The starting design is a 68-residue minibinder that lays two helices against a toxin from Actinomycetes, with the second helix making most of the contacts. All structures and outcomes here come from computation, and none was measured experimentally.

The target, possibly one domain of the toxin: MAKVKDSIDVNQSPEDAWAHVLDLSRYGEWLTLHDGWRSELPSPDEIQKGTKVSSVIAAKNAKLRFDWVVDEFDPARRVDLKGDGKGGVTVTLTLTVEPAKSGSKVGLEVNLTGSPMMSLIIRSTAKILKGEINQSLKNFRDLYSRP

The starting binder: SKEEIKRLYAAFMRKLRRRMRRARRRGADDEEARREIEEARDEAEALSAFYRLVLEEEEEEEEEEEEQ

Structure prediction before any mutation:
Amino acid sequence: MAKVKDSIDVNQSPEDAWAHVLDLSRYGEWLTLHDGWRSELPSPDEIQKGTKVSSVIAAKNAKLRFDWVVDEFDPARRVDLKGDGKGGVTVTLTLTVEPAKSGSKVGLEVNLTGSPMMSLIIRSTAKILKGEINQSLKNFRDLYSRP
Amino acid sequence: SKEEIKRLYAAFMRKLRRRMRRARRRGADDEEARREIEEARDEAEALSAFYRLVLEEEEEEEEEEEEQ
């Protein structure tokens, strides 16, 4: 498996940052691997444990569809999306918001799991995934920053 | 290394192709055989996607080293 995480300080209150985390409709503007939703999206106030959405994750060479379910939901603090893909691939996306001196600290963790056969190759993607997470968090900060 | 990843990929692809050949010998009317072929195809597609991503990263790193 590959487990990578990063965080970034943003000039947003925890309440504002959390509202942005729940705004799935803008994920294509900041989450670098996101290649669109393939299902209807809930409004932010409808999101809860058990909420389901589908998306395509794209890397240079391939697009993989994932069917997501909200696996954990702690309002204003944390949301986990567990995605099942073809070929035995599973991804967990974890988004967190915590108070910080700058306003908030927004965290993103990706846990990518596959069959035993794929696991060695998947582990080799960790550096790439870390770079994508870091860039996505910078995009999030820049998208929602205030002058 | 790049060579080790290529060898691993080739070995896994051979294993998946062998699984498909065995399933095909059971016949097109066998529902279990068709499911095994589909599963192997899905695994091969996912494996190929991760392999290409890893290969592209190593090529980028080699280019950066050569520029120095």

On the binder's first helix, Leu8 rests on target Leu120, while Phe12 and Leu16 cover target Met117. On the second, Leu47 meets target Met118 and Ile121, and Phe50 sits in a hydrophobic pocket. Farther along, Glu60 and Glu61 form salt bridges with target Lys60 and Lys127.

Trial 1 combines Ala49Gln and Glu57Gln. Ala49 only grazes target Ala62, and Glu57 lies against target Ile128. With both applied, binding is predicted to strengthen, and this becomes the current lead. Gln49 packs against target Ala62 and hydrogen-bonds to the backbone of Lys63, while Gln57 keeps the old contact. The bond to the target strand is a plausible cause, though neither mutation is tested alone.

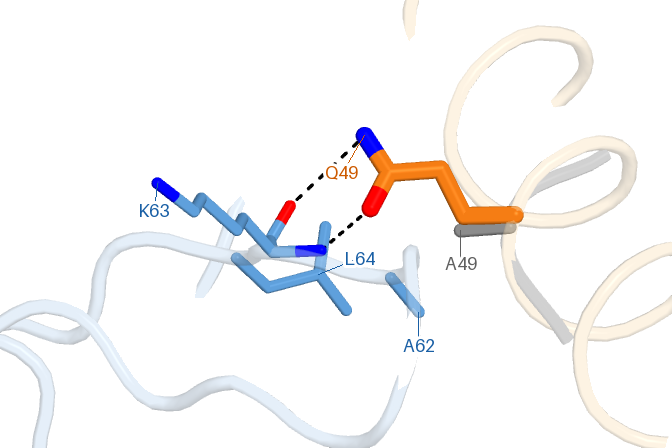
Ala49Gln beside target Ala62, Lys63 and Leu64, with the old side chain gray, the new one orange and target residues blue. Throughout, dashed lines are the polar contacts of just the one model drawn; a bond that most other predictions lack is treated as absent in the text.

Trial 2, Leu47Gln, changes a side chain resting on target Met118. Predicted affinity falls sharply, and the binder can no longer be placed with confidence. A polar amide probably makes a poor partner for methionine.

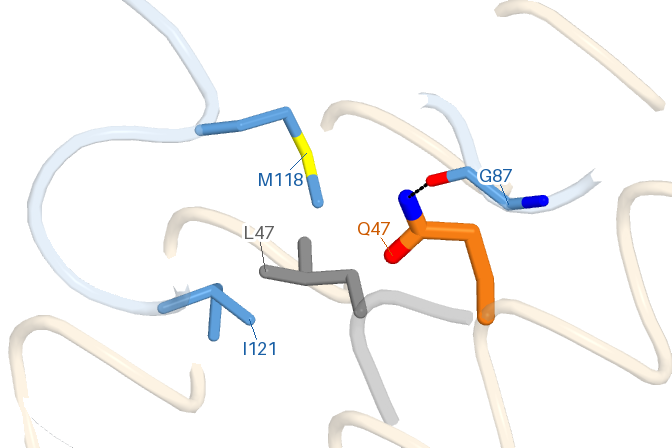
Leu47Gln near target Gly87, Met118 and Ile121.

Trial 3 makes Glu56Asp and Gln57Phe, at positions touching target Lys60 and Ile128, respectively. This is likely a poorer binder than the current lead. Asp56 hydrogen-bonds to target Asn61 and Phe57 reaches target Glu132, but binder Leu53 loses its packing on target Ala59, Lys60 and Ile128, which may outweigh those gains.

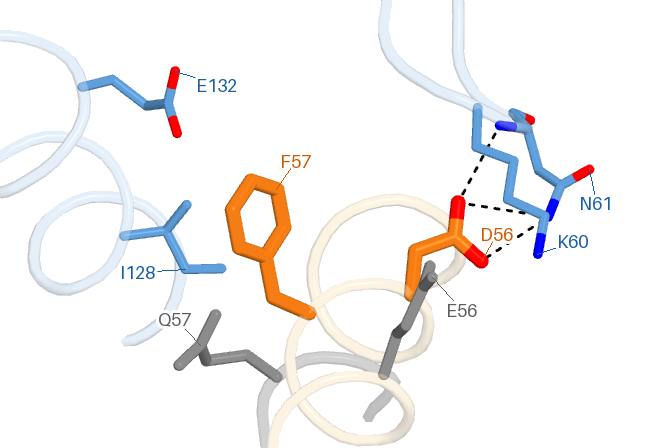
Glu56Asp and Gln57Phe with target Lys60, Asn61, Ile128 and Glu132.

Trial 4 pairs Leu47Ile, on target Met118, with Glu61Arg, at the salt bridge to target Lys127. Binding should weaken. Ile47 touches target Met118 and Ile121, but Arg61 finds no steady partner. I suspect the positive charge facing a lysine, although isoleucine may share the blame.

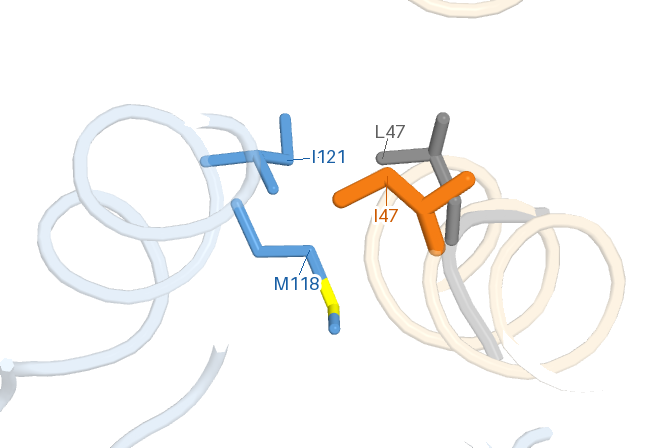
Leu47Ile beside target Met118 and Ile121.

Trial 5 brings Leu47Ala and Phe50Trp. Leu47 covers target Met118, and Phe50 occupies the pocket formed by target Leu64, Val89, Leu112, Met118 and Ile122. Computed affinity drops steeply, and no reliable pose emerges. Alanine may leave a gap, tryptophan may be too bulky, or both.

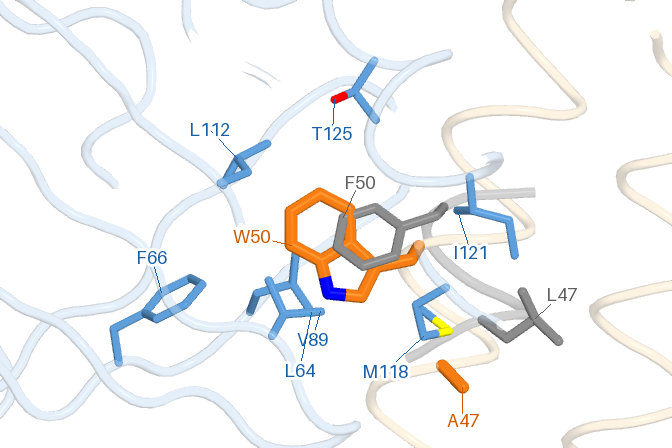
Phe50Trp and Leu47Ala among target residues including Leu64, Val89, Leu112 and Met118.

Trial 6 tries Leu53Arg and Glu60Leu. Leu53 lies among target Ala59, Lys60, Ala62 and Ile128, and Glu60 pairs with that same lysine. The result is likely a far poorer binder, with no trustworthy placement. Presumably it hurts to put a positive charge in a largely nonpolar spot while removing the lysine's acidic partner.

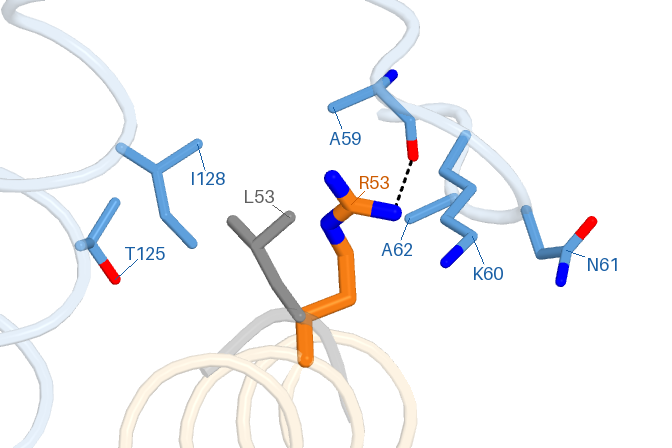
Leu53Arg near target Ala59, Lys60, Ala62 and Ile128.

Trial 7 changes only the pocket residue, with Phe50Ile. Binding should weaken greatly, and the model cannot settle on a pose. Hydrophobicity alone seems insufficient here. Isoleucine branches right beside the backbone and may have the wrong shape to reach into the pocket.

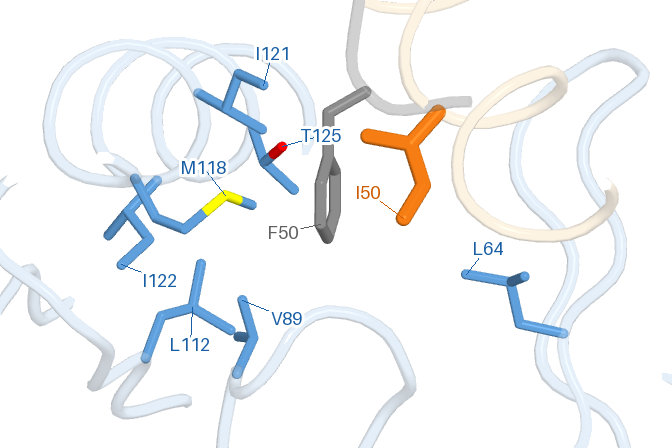
Phe50Ile amid target Leu64, Val89, Leu112, Met118 and Ile122.

Trial 8 joins Phe12Trp, on target Met117 and Ile121, to Gln49Val, at the backbone bond to target Lys63. The pair lowers predicted affinity. Trp12 keeps only target Met117, and Val49 packs against target Ala62 and Leu64 without the hydrogen bond. Either loss could matter.

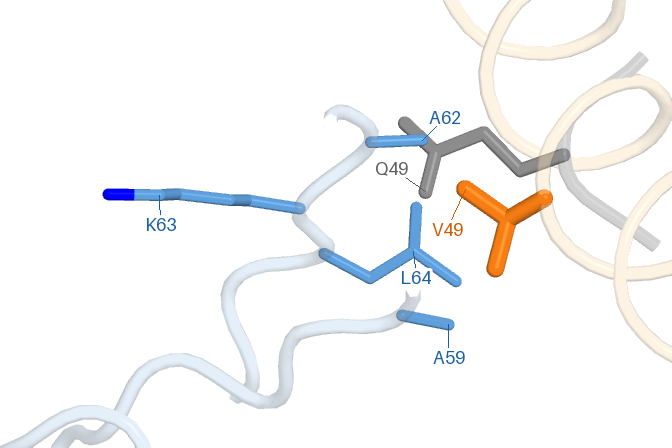
Gln49Val beside target Ala59, Ala62, Lys63 and Leu64.

Trial 9 makes Gln49Leu, at that same bond, and Val54Gln, where valine touches target Ser124 and Thr125. This is predicted to bind less well than the current lead. Leu49 spreads over target Ile57, Ala58, Ala59, Ala62 and Leu64, and Gln54 bonds to the backbone of target Ser124. However, the strand bond is gone and binder Phe50 loses target Leu64 and Leu112, so the new packing may come at the pocket's expense.

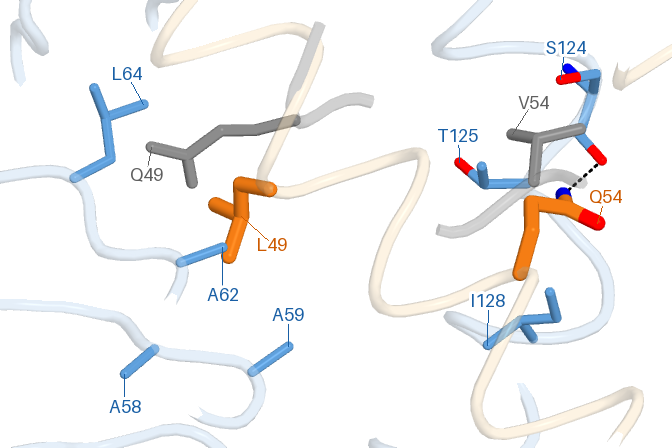
Gln49Leu and Val54Gln with target Ala59, Ala62, Leu64, Ser124 and Thr125.

Trial 10 again replaces the strand-bonding glutamine through Gln49Leu, now with Glu60Thr at the salt bridge to target Lys60. Binding is expected to weaken. Leu49 packs just as broadly, while Thr60 makes no lasting contact. Extra nonpolar contact apparently does not repay the lost polar interactions.

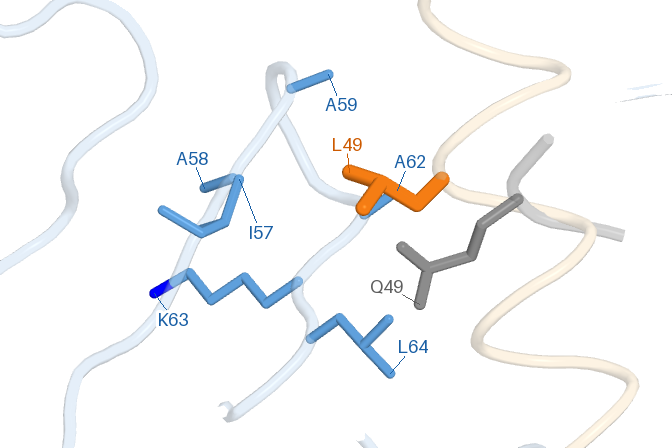
Gln49Leu near target Ile57, Ala58, Ala59, Ala62, Lys63 and Leu64.

Trial 11 combines Val54Asn, on target Ser124 and Thr125, with Gln57Tyr, on target Ile128. Modelled affinity declines. Asn54 hydrogen-bonds to both of valine's partners and Tyr57 stays on the isoleucine, so the contacts do not explain the loss.

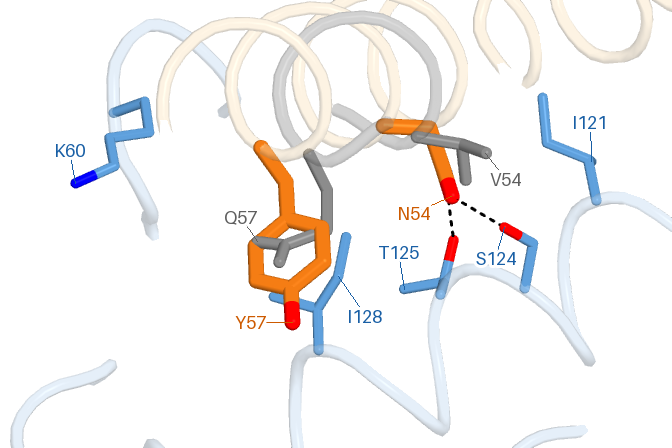
Val54Asn and Gln57Tyr with target Ser124, Thr125 and Ile128.

Trial 12 introduces Glu56Trp and Gln57Phe, where the old residues touch target Lys60 and Ile128. This is likely a poorer binder. Both rings keep those partners and Phe57 adds target Lys127, but binder Glu60 loses its salt bridge. Bulk here may disturb the neighbouring charge pair.

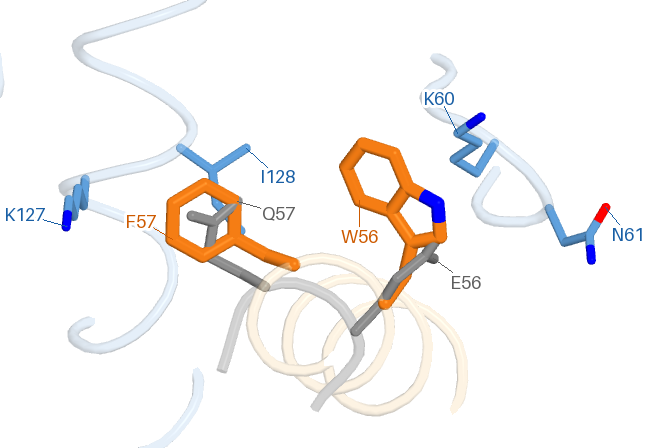
Gln57Phe and Glu56Trp beside target Lys60, Asn61, Lys127 and Ile128.

Trial 13, Glu43Asn, alters a residue that hydrogen-bonds to target Ser115 and lies against Met117 and Met118. The hold on the target should loosen. Asn43 bonds instead to the backbone of target Gly87, and binder Phe50 loses target Leu112 and Met118. The shorter, neutral side chain may favor a different seating of the helix.

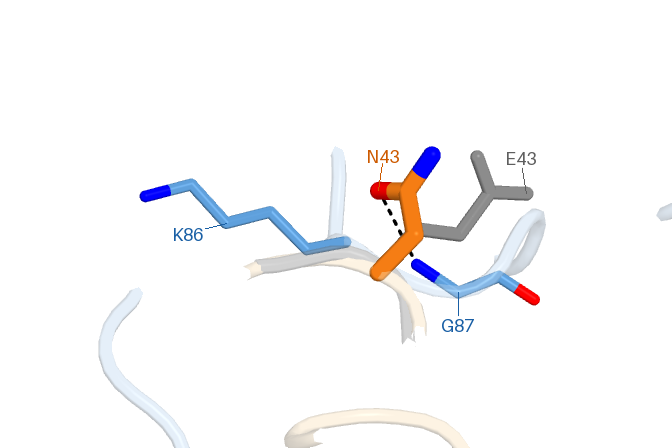
Glu43Asn near target Lys86 and Gly87, with the old binder laid onto the new pose.

Trial 14 makes Phe12Lys, on target Met117 and Ile121, and Leu47Val, on target Met118. Together they cut predicted affinity severely. Each still touches its methionine, but binder Leu16, Phe50 and Val54 all lose contacts. A charged residue and a smaller one probably cover this hydrophobic patch poorly.

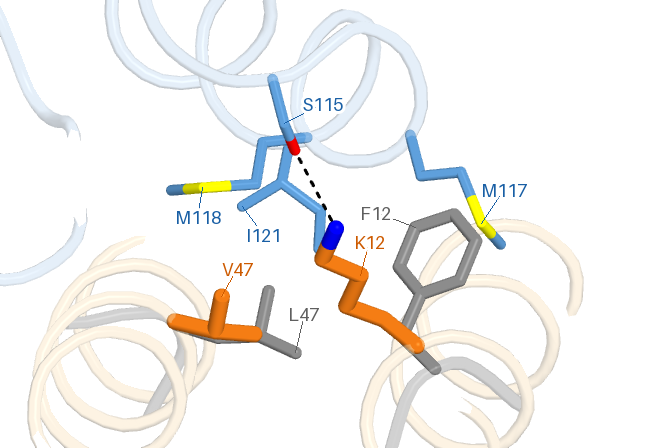
Phe12Lys and Leu47Val with target Ser115, Met117, Met118 and Ile121.

Trial 15, Leu8Glu, replaces the leucine resting on target Leu120. This is likely a better binder, and it becomes the current lead. Glu8 packs against target Met117, Met118, Leu120 and Ile121 and hydrogen-bonds to the backbone of the latter two. These sit at the start of a target helix, where backbone NH groups lack their usual partners, so the carboxylate probably caps the helix. A patch with greasy side chains can still offer a polar site through its backbone.

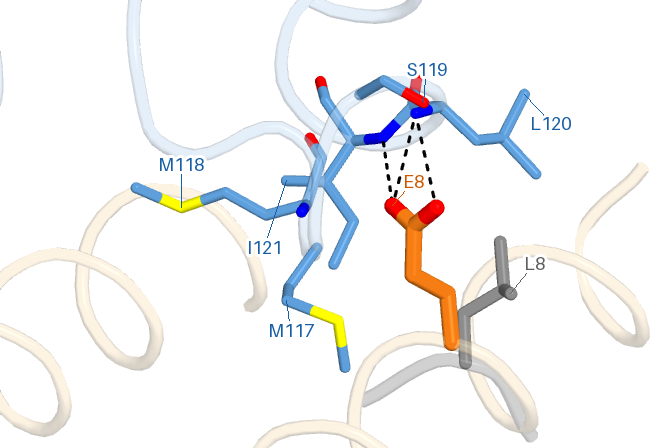
Leu8Glu beside target Met117, Met118, Ser119, Leu120 and Ile121.

Trial 16 pairs Tyr9Ser, where tyrosine just brushes target Ile121, with Glu61Ala, at the salt bridge to target Lys127. Binding should weaken greatly. Ser9 remains marginal, the bridge disappears, and binder Glu8 slips off both target methionines. Besides the lost charge pair, the tyrosine may have been supporting the first helix indirectly.

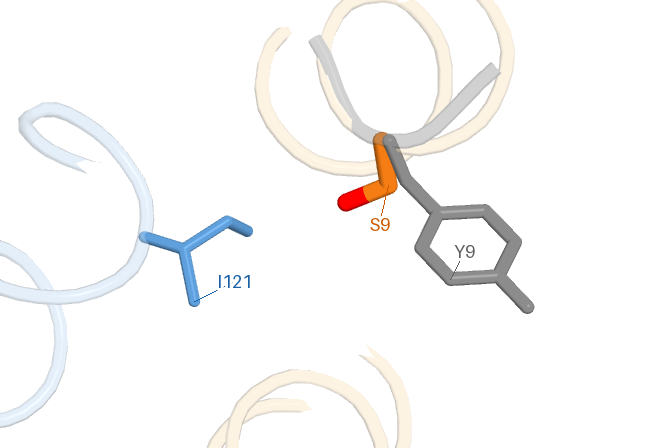
Tyr9Ser near target Ile121.

Trial 17 tries Tyr9His and Glu56Ala, at positions that only skim the target, the first at Ile121 and the second at Lys60 and Asn61. Computed affinity falls a long way. His9 has no steady contact, Ala56 touches target Lys60, and binder Glu8 loses packing on target Met117 and Ile121. Both Tyr9 replacements thus accompany a disturbed Glu8, which suggests a supporting role, though neither is made alone.

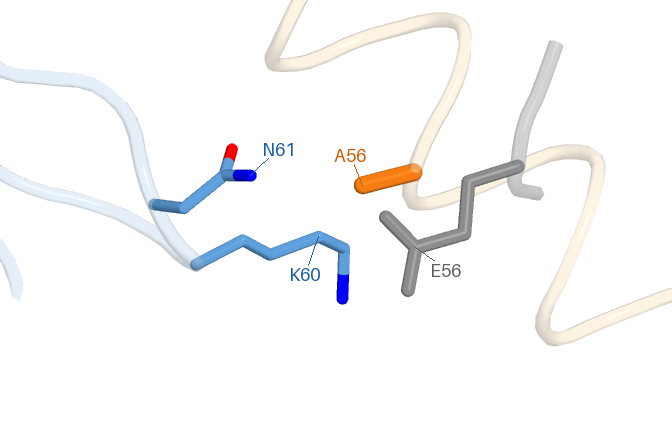
Glu56Ala beside target Lys60 and Asn61.

Trial 18, Phe12Ile, changes a ring that now spans target Ser115, Met117 and Met118. The variant is predicted to be a poorer binder than the current lead. Ile12 retains only target Met117, and binder Glu8 again loses both methionines. The phenyl ring seems to fit this loop better.

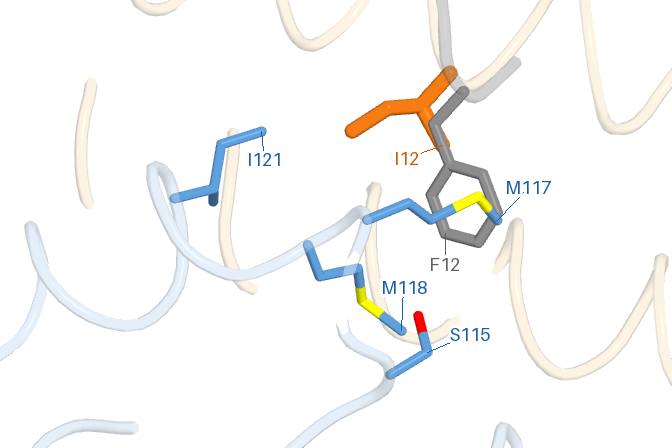
Phe12Ile with target Ser115, Met117, Met118 and Ile121.

Trial 19 combines Phe50Leu and Glu56Thr. Phe50 now contacts target Leu64, Val89, Leu112 and Ile122, while Glu56 hardly reaches target Lys60 and Asn61. With both applied, binding should strengthen, and this becomes the current lead. Leu50 packs against target Leu64 and Met118, and Thr56 hydrogen-bonds to target Asn61. Leucine, like phenylalanine, branches farther from the backbone than isoleucine does, which may be why it is accommodated. The gain cannot be assigned to either mutation alone.

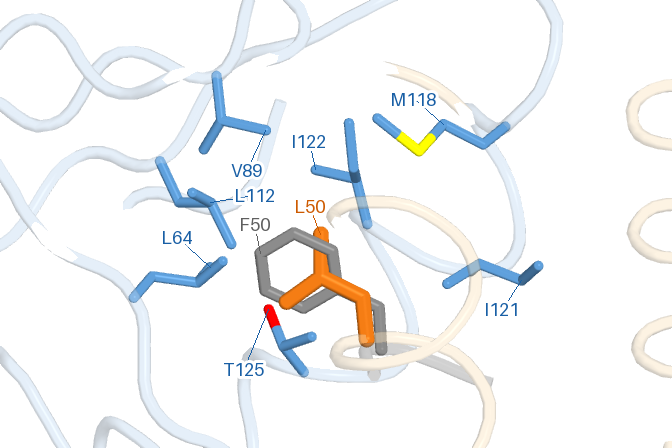
Phe50Leu amid target Leu64, Val89, Leu112, Met118 and Ile122.

That design is the best overall, carrying Leu8Glu, Ala49Gln, Phe50Leu, Glu56Thr and Glu57Gln. It is predicted to bind far better than the start, and its interface is modelled with confidence.

The final binder: SKEEIKREYAAFMRKLRRRMRRARRRGADDEEARREIEEARDEAEALSQLYRLVLTQEEEEEEEEEEQ

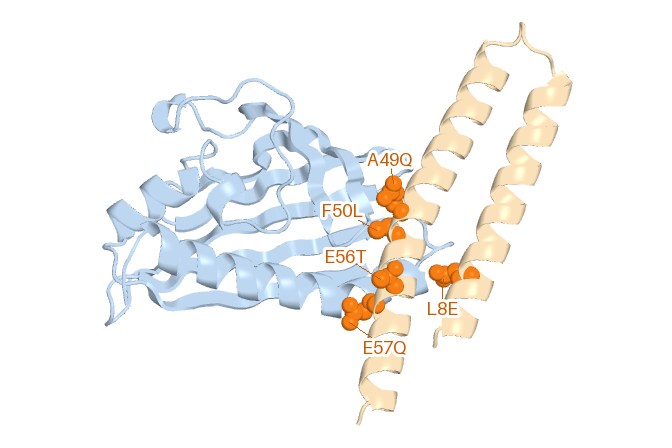
The final complex, with the target pale blue, the binder pale orange and side chains that differ from the start as orange spheres.

Against this target, the predictions favor a closely fitted hydrophobic centre flanked by well-placed polar groups. The centre uses binder Phe12 and Leu47 over the target's Met117 and Met118 loop, leucine or phenylalanine at binder position 50 facing target Leu64, and binder Leu53 and Val54 alongside. Around it, Glu8 bonds to the backbone of target Ser119 through Ile121, and Gln49 to the backbone of target Lys63. Binder Thr56 and Gln57 hydrogen-bond to target Asn61 and Lys60, while Glu60 and Glu61 pair with target Lys60 and Lys127. Binder Tyr9 and Glu43 also look worth keeping.

The clearest things to avoid, each tested singly, are isoleucine at binder position 12 or 50, glutamine at 47 and asparagine at 43. Paired mutations argue more tentatively against positive charges in the centre, aromatic rings at 56 and 57, nonpolar replacements for Gln49, amides at 54 and the loss of either salt bridge. New contacts alone are a poor guide, since several variants gain them and are still predicted to bind less well.